# Tuning a nanobody against PRTRC system protein C

The target was PRTRC system protein C from *Azohydromonas*.

Target sequence: MAIEVKPIQRRFFYNGVQLADFPGLDAKGVRDMHAEEISELASAEVVYGEITDGVQEITFRRAVETKG

Starting nanobody, numbered sequentially along the chain: DVQLVESGGGLVQPGGSLRLSCAASGRIFRYSTVGWFRQAPGKAREFVVAITADGRTVDAVSLEGRFTISRDNAKNTVYLQINSLRPEDTAVYYCASGLVQDLRLLDREDIYSYWGQGTLVTVSS

Structure prediction before any mutation:
């Protein structure tokens, strides 16, 4: 039986809303593209989800504010 | 920046079909959701149909599946096929693009950053 290798698809989310992928960029690059319209994403954390049915969900999470 | 130009509008008879085009400039079009909206005289603009970058679609239920969207990324163009035309379909049709890919939100005007000038479709007996 031949094994077919399928590429893993990515889906990006911020606040539960799916945003566009930019193939060819890593997840931080995708974040930075969206930061042009959603400025708080410039410093967002990138949280990698598990791969399910060939799809990896990647979430941008706002940086936690810290005060000394 | 993205510029969108609609074309293909005109005068058609009830029961006929028409294909509208939305030609885009700019590299980000192939990564964008594209939606179609329409505005009849004296009415608010309303959602018709949208397609995500990966080809998923949402249409307005009230239009009974008569409106089909497709995209050709090689030509930087999105198409709207309108079948079984009725006089109430008379409107200016607008295409719009944005970066949200969430099917639950594609009927909202505020997720679309760029808008075309519109093309008029007139359906008369």
């Amino acid at each position: 039986m031949a094994i077919e290798v399928k590429p893993i698809q990515r889906r990006f989310f911020y606040n539960g809303v799916q945003l566009a992928d930019f193939p060819g960029l890593d997840a931080k690059g995708v974040r930075d593209m969206h930061a042009e319209e959603i400025s708080e994403l410039a410093s967002a954390e990138v949280v990698y989800g598990e791969i399910t049915d060939g799809v990896q969900e990647i979430t941008f999470r706002r940086a936690v504010e810290t005060k000394g | 920046d993205v510029q969108l130009v609609e074309s293909g509008g005109g005068l058609v008879q009830p029961g006929g079909s028409l294909r509208l085009s939305c030609a885009a400039s700019g590299r980000i079009f192939r990564y964008s959701t594209v939606g179609w909206f329409r505005q009849a005289p004296g009415k608010a603009r309303e959602f018709v149909v949208a397609i995500t970058a990966d080809g998923r679609t949402v249409d307005a239920v009230s239009l009974e599946g008569r409106f089909t969207i497709s995209r050709d990324n090689a030509k930087n163009t999105v198409y709207l096929q309108i079948n079984s035309l009725r006089p109430e379909d008379t409107a200016v049709y607008y295409c719009a693009s944005g970066l949200v890919q969430d099917l639950r939100l594609l009927d909202r005007e505020d997720i679309y950053s760029y808008w075309g000038q519109g093309t008029l479709v007139t359906v008369s007996s």

The structures and binding outcomes described here were predicted by a model, not measured.

## CDR3 beside the target's Gly16 to Gln18

In the D102A variant, predicted recognition of the target was poorer than in the starting design. The binder's Asp102, in CDR3, had only grazed the target's loop residues Gly16, Val17 and Gln18, yet with alanine there the binder could not be placed with confidence. The carboxylate may have been useful near the polar backbone of this loop, although such faint contacts did not explain the loss. The starting design remained the incumbent, the best design so far and the base for the next variant.

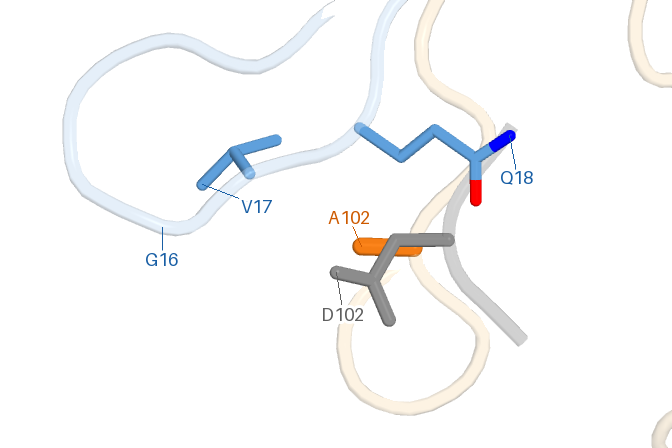
The binder's D102A change beside the target's Gly16, Val17 and Gln18, with the old side chain in gray, the new one in orange and target residues in blue. Throughout, dashed lines are the polar contacts of just the one model drawn; the description keeps to bonds found in a majority of the models.

Benchmarked against the incumbent, the D102Y/R104Q variant ranked far lower for predicted binding. The binder's Arg104, also in CDR3, had made a hydrogen bond to the backbone of the target's Gly16. Glutamine can donate such a bond but is shorter and uncharged, while tyrosine put a large ring where a small acid had been. No reliable pose emerged, and either change could have been responsible.

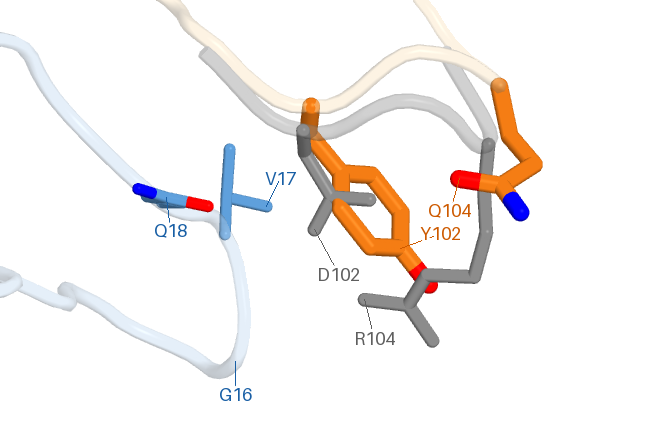
D102Y/R104Q on the binder, with the target's Gly16, Val17 and Gln18.

With D102K/R104G present, the binder's hold on the target was predicted to loosen sharply. Lysine reversed the charge at binder position 102, and glycine removed the arginine side chain from the position that had bonded to the target's Gly16. Glycine may also have made CDR3 floppier, but the modelled complex was too uncertain to tell these effects apart.

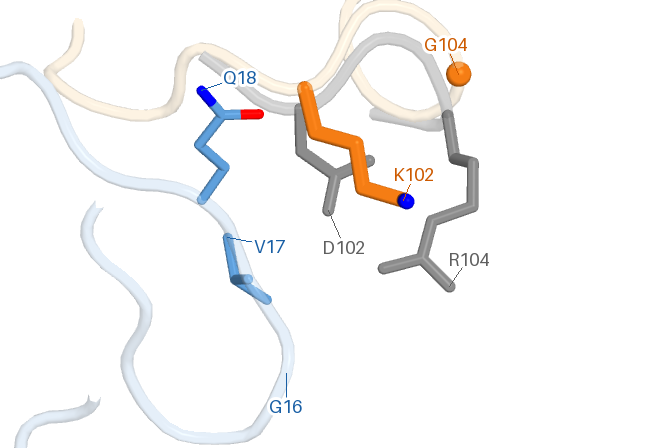
D102K/R104G on the binder, next to the target's Gly16, Val17 and Gln18.

## CDR1 at the target's Phe22 and Pro23

In the Y31L variant, modelled recognition of the target was poorer. The binder's Tyr31, in CDR1, had rested against the target's Phe22 and Pro23, and the leucine version found no dependable position. Aromatic rings pair well with both phenylalanine and proline, so the result suggested that a flat ring suited this spot better than a branched hydrophobic side chain.

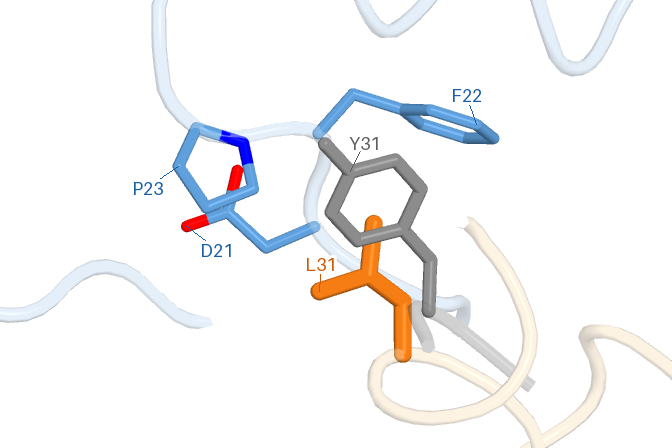
The binder's Y31L change near the target's Asp21, Phe22 and Pro23.

Compared with the incumbent, Y31W/V100N ranked far lower for computed binding. Tryptophan kept an aromatic ring at the binder position facing the target's Phe22 and Pro23, though a bulkier one. In CDR3, polar asparagine replaced Val100, which had leaned on the target's Val17. Crowding or a lost hydrophobic contact could each have hurt, but there was no trustworthy pose to check.

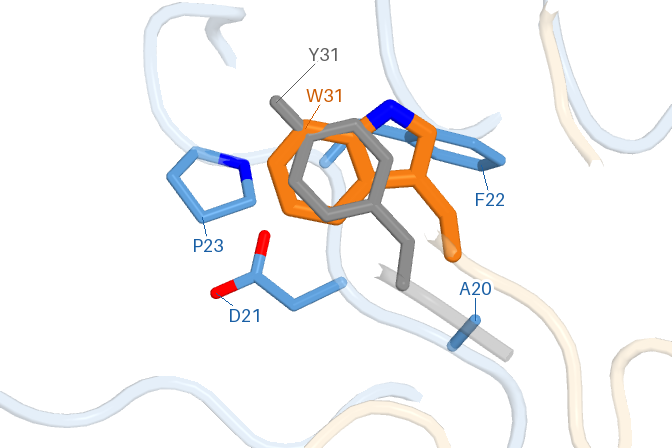
The binder's Y31W change, with the target's Ala20, Asp21, Phe22 and Pro23.

## Around the target's Val17 and Ala20

With L105F in place, the binder's hold was predicted to tighten. Leu105 in the binder's CDR3 had sat against the target's Val17, and phenylalanine kept that partner, while the binder's Val100 lost its own contact with it. The broader ring plausibly covered the nonpolar valine better than leucine had. This variant became the incumbent.

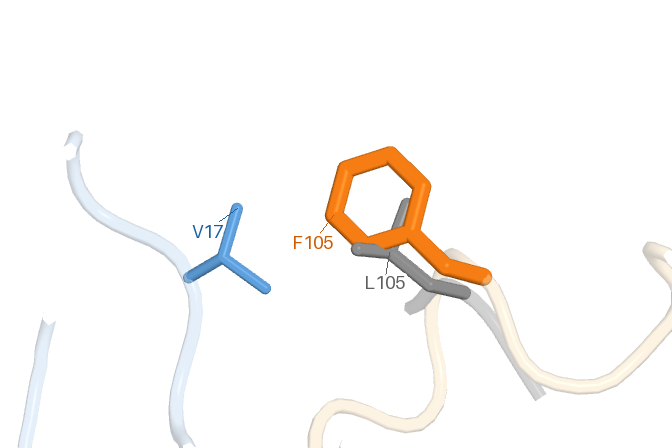
The binder's L105F change beside the target's Val17.

In the Y31D/L99F variant, predicted recognition was much poorer. The binder's Leu99, in CDR3, had nestled among the target's Ala20, Phe22 and helix residue His34, with a main-chain hydrogen bond to Ala20. Phenylalanine may have been too large for that space, and aspartate put a charge in place of the Tyr31 ring that had touched the target's Pro23. The binder's placement became uncertain, and neither change could be blamed alone.

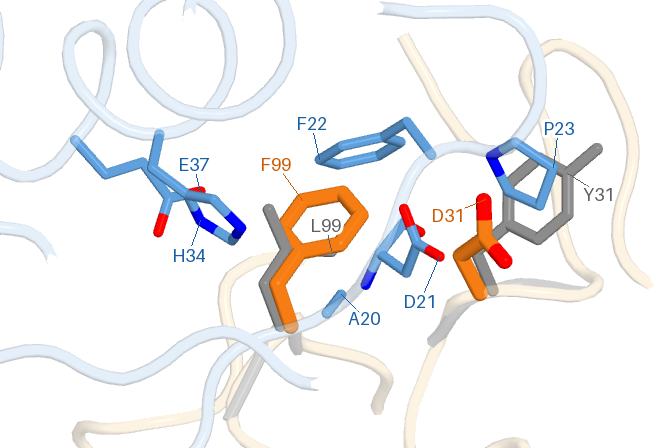
Y31D/L99F laid onto the earlier design's pose, with the target's Ala20, Asp21, Phe22, Pro23, His34 and Glu37.

Set against the incumbent, D102L ranked far lower for predicted binding. In the L105F design, the binder's Asp102 lay against the target's Gln18 and hydrogen-bonded to its backbone. Leucine's side chain cannot make such a bond, and the variant gave no convincing complex. Together with the alanine result, this suggested that the position favored a polar group.

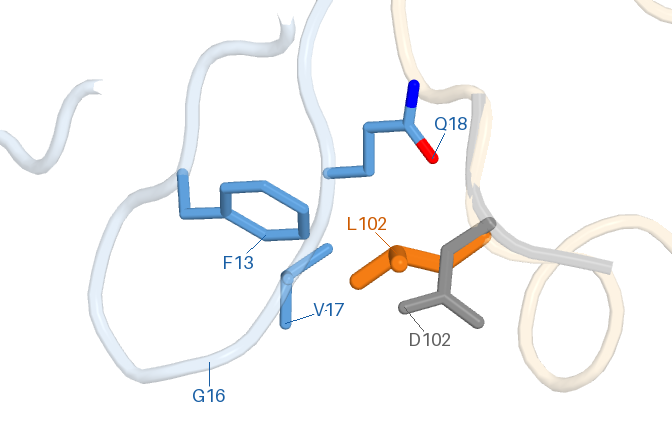
D102L laid onto the earlier design's pose, with the target's Phe13, Gly16, Val17 and Gln18.

## The rim near the target's Arg11 and Glu37

With R56K/Y114H present, the modelled hold on the target tightened. In the binder's CDR2, Arg56 had just brushed the target's Gln18, and the new lysine lay near the target's Arg11, a normally unfavorable pairing of like charges. In CDR3, Tyr114 had no consistent partner, while histidine lightly touched the target's Glu37. These contacts did not explain the gain, and both changes were carried forward together.

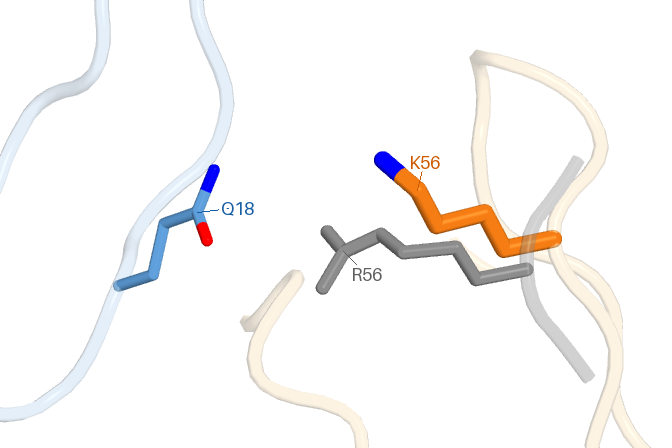
The binder's R56K change, with the target's Gln18.

## Along the target's loop, from Gly16 to Pro23

In the Y31D/F105Y variant, computed recognition was far poorer. Aspartate removed the binder ring that had met the target's Phe22 and Pro23, and tyrosine added a hydroxyl to the ring on the target's Val17. Both brought polar groups toward nonpolar surfaces, a plausible cost, though the new contacts could not be modelled reliably.

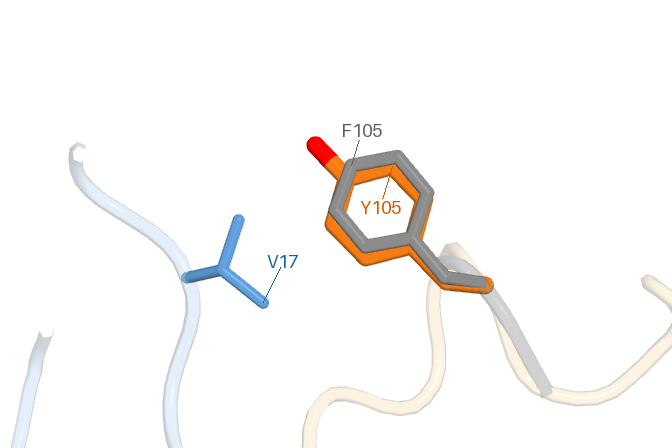
F105Y laid onto the earlier design's pose, beside the target's Val17.

Benchmarked against the incumbent, L99S/R104V ranked far lower for predicted binding. Serine was probably too small and polar to fill the binder Leu99's place among the target's Ala20, Phe22 and His34. Valine, unlike the arginine it replaced, offered no side-chain donor for the backbone of the target's Gly16. The variant had no well-defined pose, and each change's share of the loss was unknown.

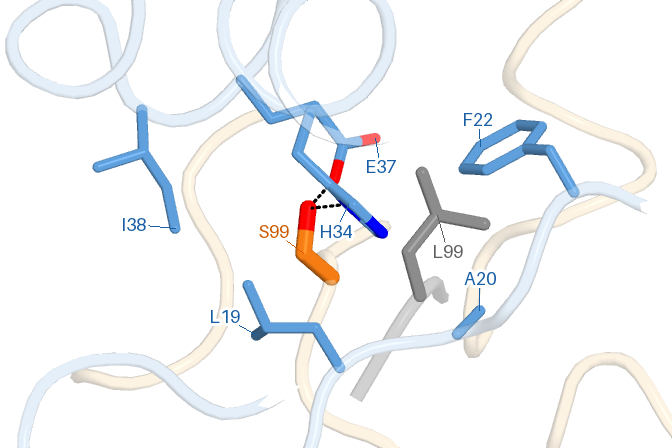
The binder's L99S change among the target's Leu19, Ala20, Phe22, His34, Glu37 and Ile38.

With Y31K/R104L, the binder's grip was expected to loosen greatly. A flexible, charged lysine replaced the ring on the target's Phe22 and Pro23, and a nonpolar leucine replaced the hydrogen-bonding partner of the target's Gly16. Each site thus seemed to receive chemistry better suited to the other, although no confident structure was available to confirm this.

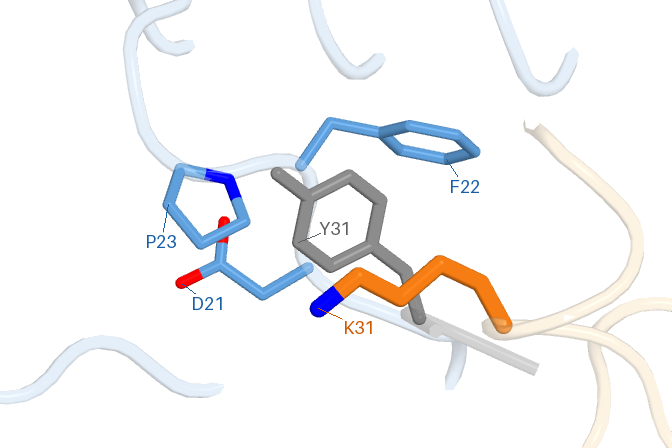
The binder's Y31K change near the target's Asp21, Phe22 and Pro23.

## Between the target's Phe22 and its helix

In the I28S/S113G variant, predicted recognition was much poorer. In the incumbent, Ile28 of CDR1 had pressed against the target's Phe22, and Ser113 of CDR3 had hydrogen-bonded to Glu37 on the target's helix. Neither replacement kept a steady contact. Serine lacks isoleucine's hydrophobic bulk and glycine has no hydroxyl to offer a carboxylate, so either loss, or both, may have mattered.

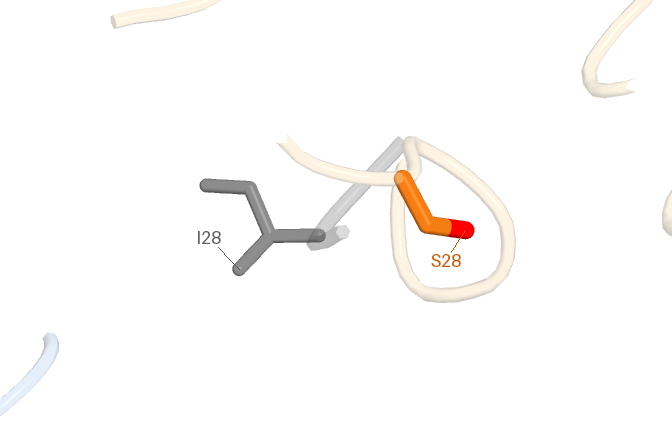
I28S, with the old binder laid onto the new pose and no target residue close enough to draw.

Next to the incumbent, L99I ranked far lower for computed binding. The binder's Leu99 had combined a backbone bond to the target's Ala20 with packing against Ala20, Phe22 and His34, whereas the isoleucine variant could not be placed reliably. Isoleucine matches leucine in size and is similarly hydrophobic, but it branches closer to the backbone. This single change therefore pointed to shape: the shifted branch may have spoiled the fit or strained the backbone pairing.

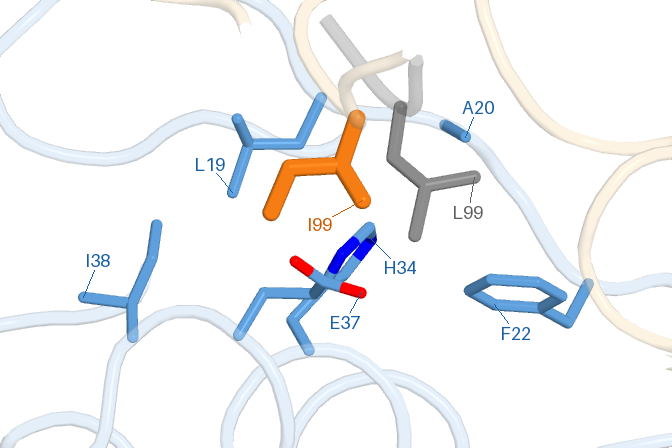
The binder's L99I change among the target's Leu19, Ala20, Phe22, His34, Glu37 and Ile38.

## The target's Val17 and the end of the binder's CDR1

With F105T present, the predicted hold loosened markedly. The binder's Phe105 had lain against the target's Val17, while threonine made no lasting contact with the target. Leucine and phenylalanine had both reached that valine, so threonine was probably too short, and perhaps too polar.

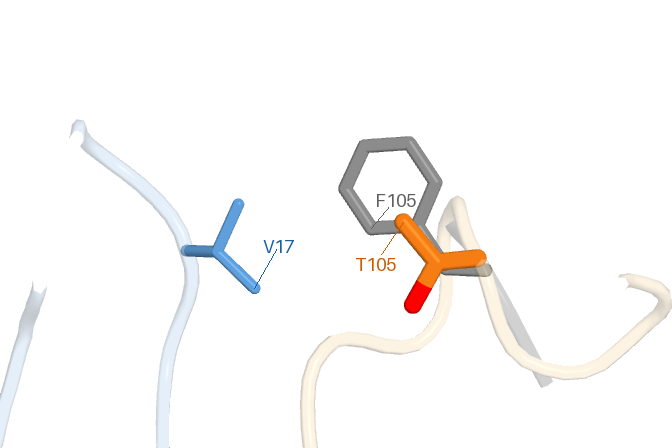
The binder's F105T change, with the target's Val17.

In the S32M/V34A variant, predicted recognition was better. Neither of these CDR1 positions made steady contact with the target before or after, so the contacts offered no explanation. A longer side chain at 32 and a smaller one at 34 might have adjusted how the binder's own loops sat, but that was only a guess. Both changes joined the incumbent.

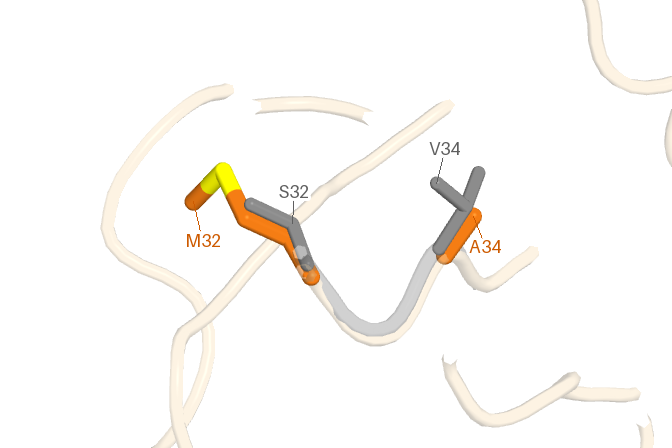
S32M/V34A on the binder, with no target residue close enough to draw.

Benchmarked against this incumbent, D102N/F105H ranked far lower for predicted binding. The binder's Asn102 kept aspartate's contact and backbone hydrogen bond with the target's Gln18 and also met Val17, but His105 only skimmed the valine that phenylalanine had covered. Nearby, the binder's Gln101 lost its contact with the target's Leu19, and its Arg104 lost the bond to the target's Gly16. The smaller, more polar ring or the missing charge may have shifted CDR3 along this stretch.

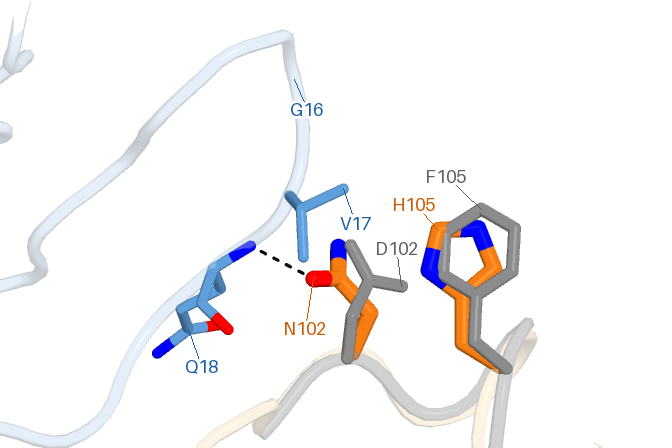
D102N/F105H on the binder, with the target's Gly16, Val17 and Gln18.

## The whole interface

The best design overall carried S32M/V34A/R56K/L105F/Y114H. It ranked far above the starting design for predicted binding, and its interface was modelled with moderate confidence.

Final sequence: DVQLVESGGGLVQPGGSLRLSCAASGRIFRYMTAGWFRQAPGKAREFVVAITADGKTVDAVSLEGRFTISRDNAKNTVYLQINSLRPEDTAVYYCASGLVQDLRFLDREDIYSHWGQGTLVTVSS

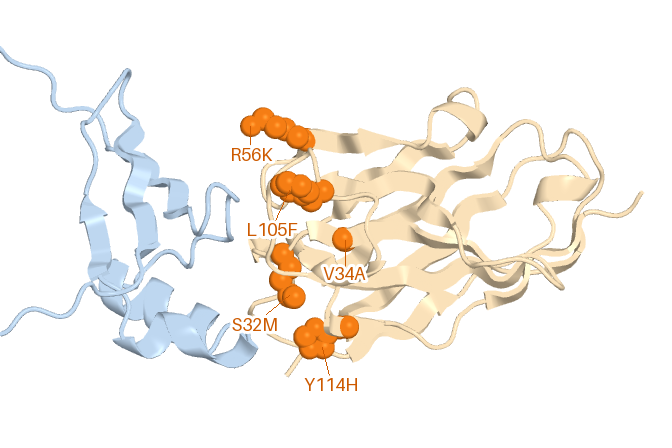
The final complex, with the target in pale blue, the binder in pale orange and side chains that differ from the start as orange spheres.

The predictions favored a binder whose CDR3 followed the target's loop and hydrogen-bonded to its backbone. The binder's Leu99 and Gln101 paired main chain to main chain with the target's Ala20 and Gln18, while its Asp102 and Arg104 bonded to the backbone of Gln18 and Gly16, respectively. Aspartate fared better at 102 than alanine or leucine. A long hydrogen-bond donor looked worth keeping at 104, although Arg104 was only changed alongside other residues, and Gln101 was never varied.

Around those bonds, the predictions favored well-fitted hydrophobic side chains on the binder: leucine at 99 against the target's Ala20, Phe22 and His34, phenylalanine at 105 joining Val100 on the target's Val17, and tyrosine at 31 on the target's Phe22 and Pro23. The binder's Ile28 and Ser113, which met the target's Phe22 and Glu37, were supported only as a pair, as were R56K/Y114H and S32M/V34A. The clearest things to avoid, according to the predictions, were isoleucine at 99, a nonpolar residue at 102, a short polar one at 105 and the loss of the ring at 31.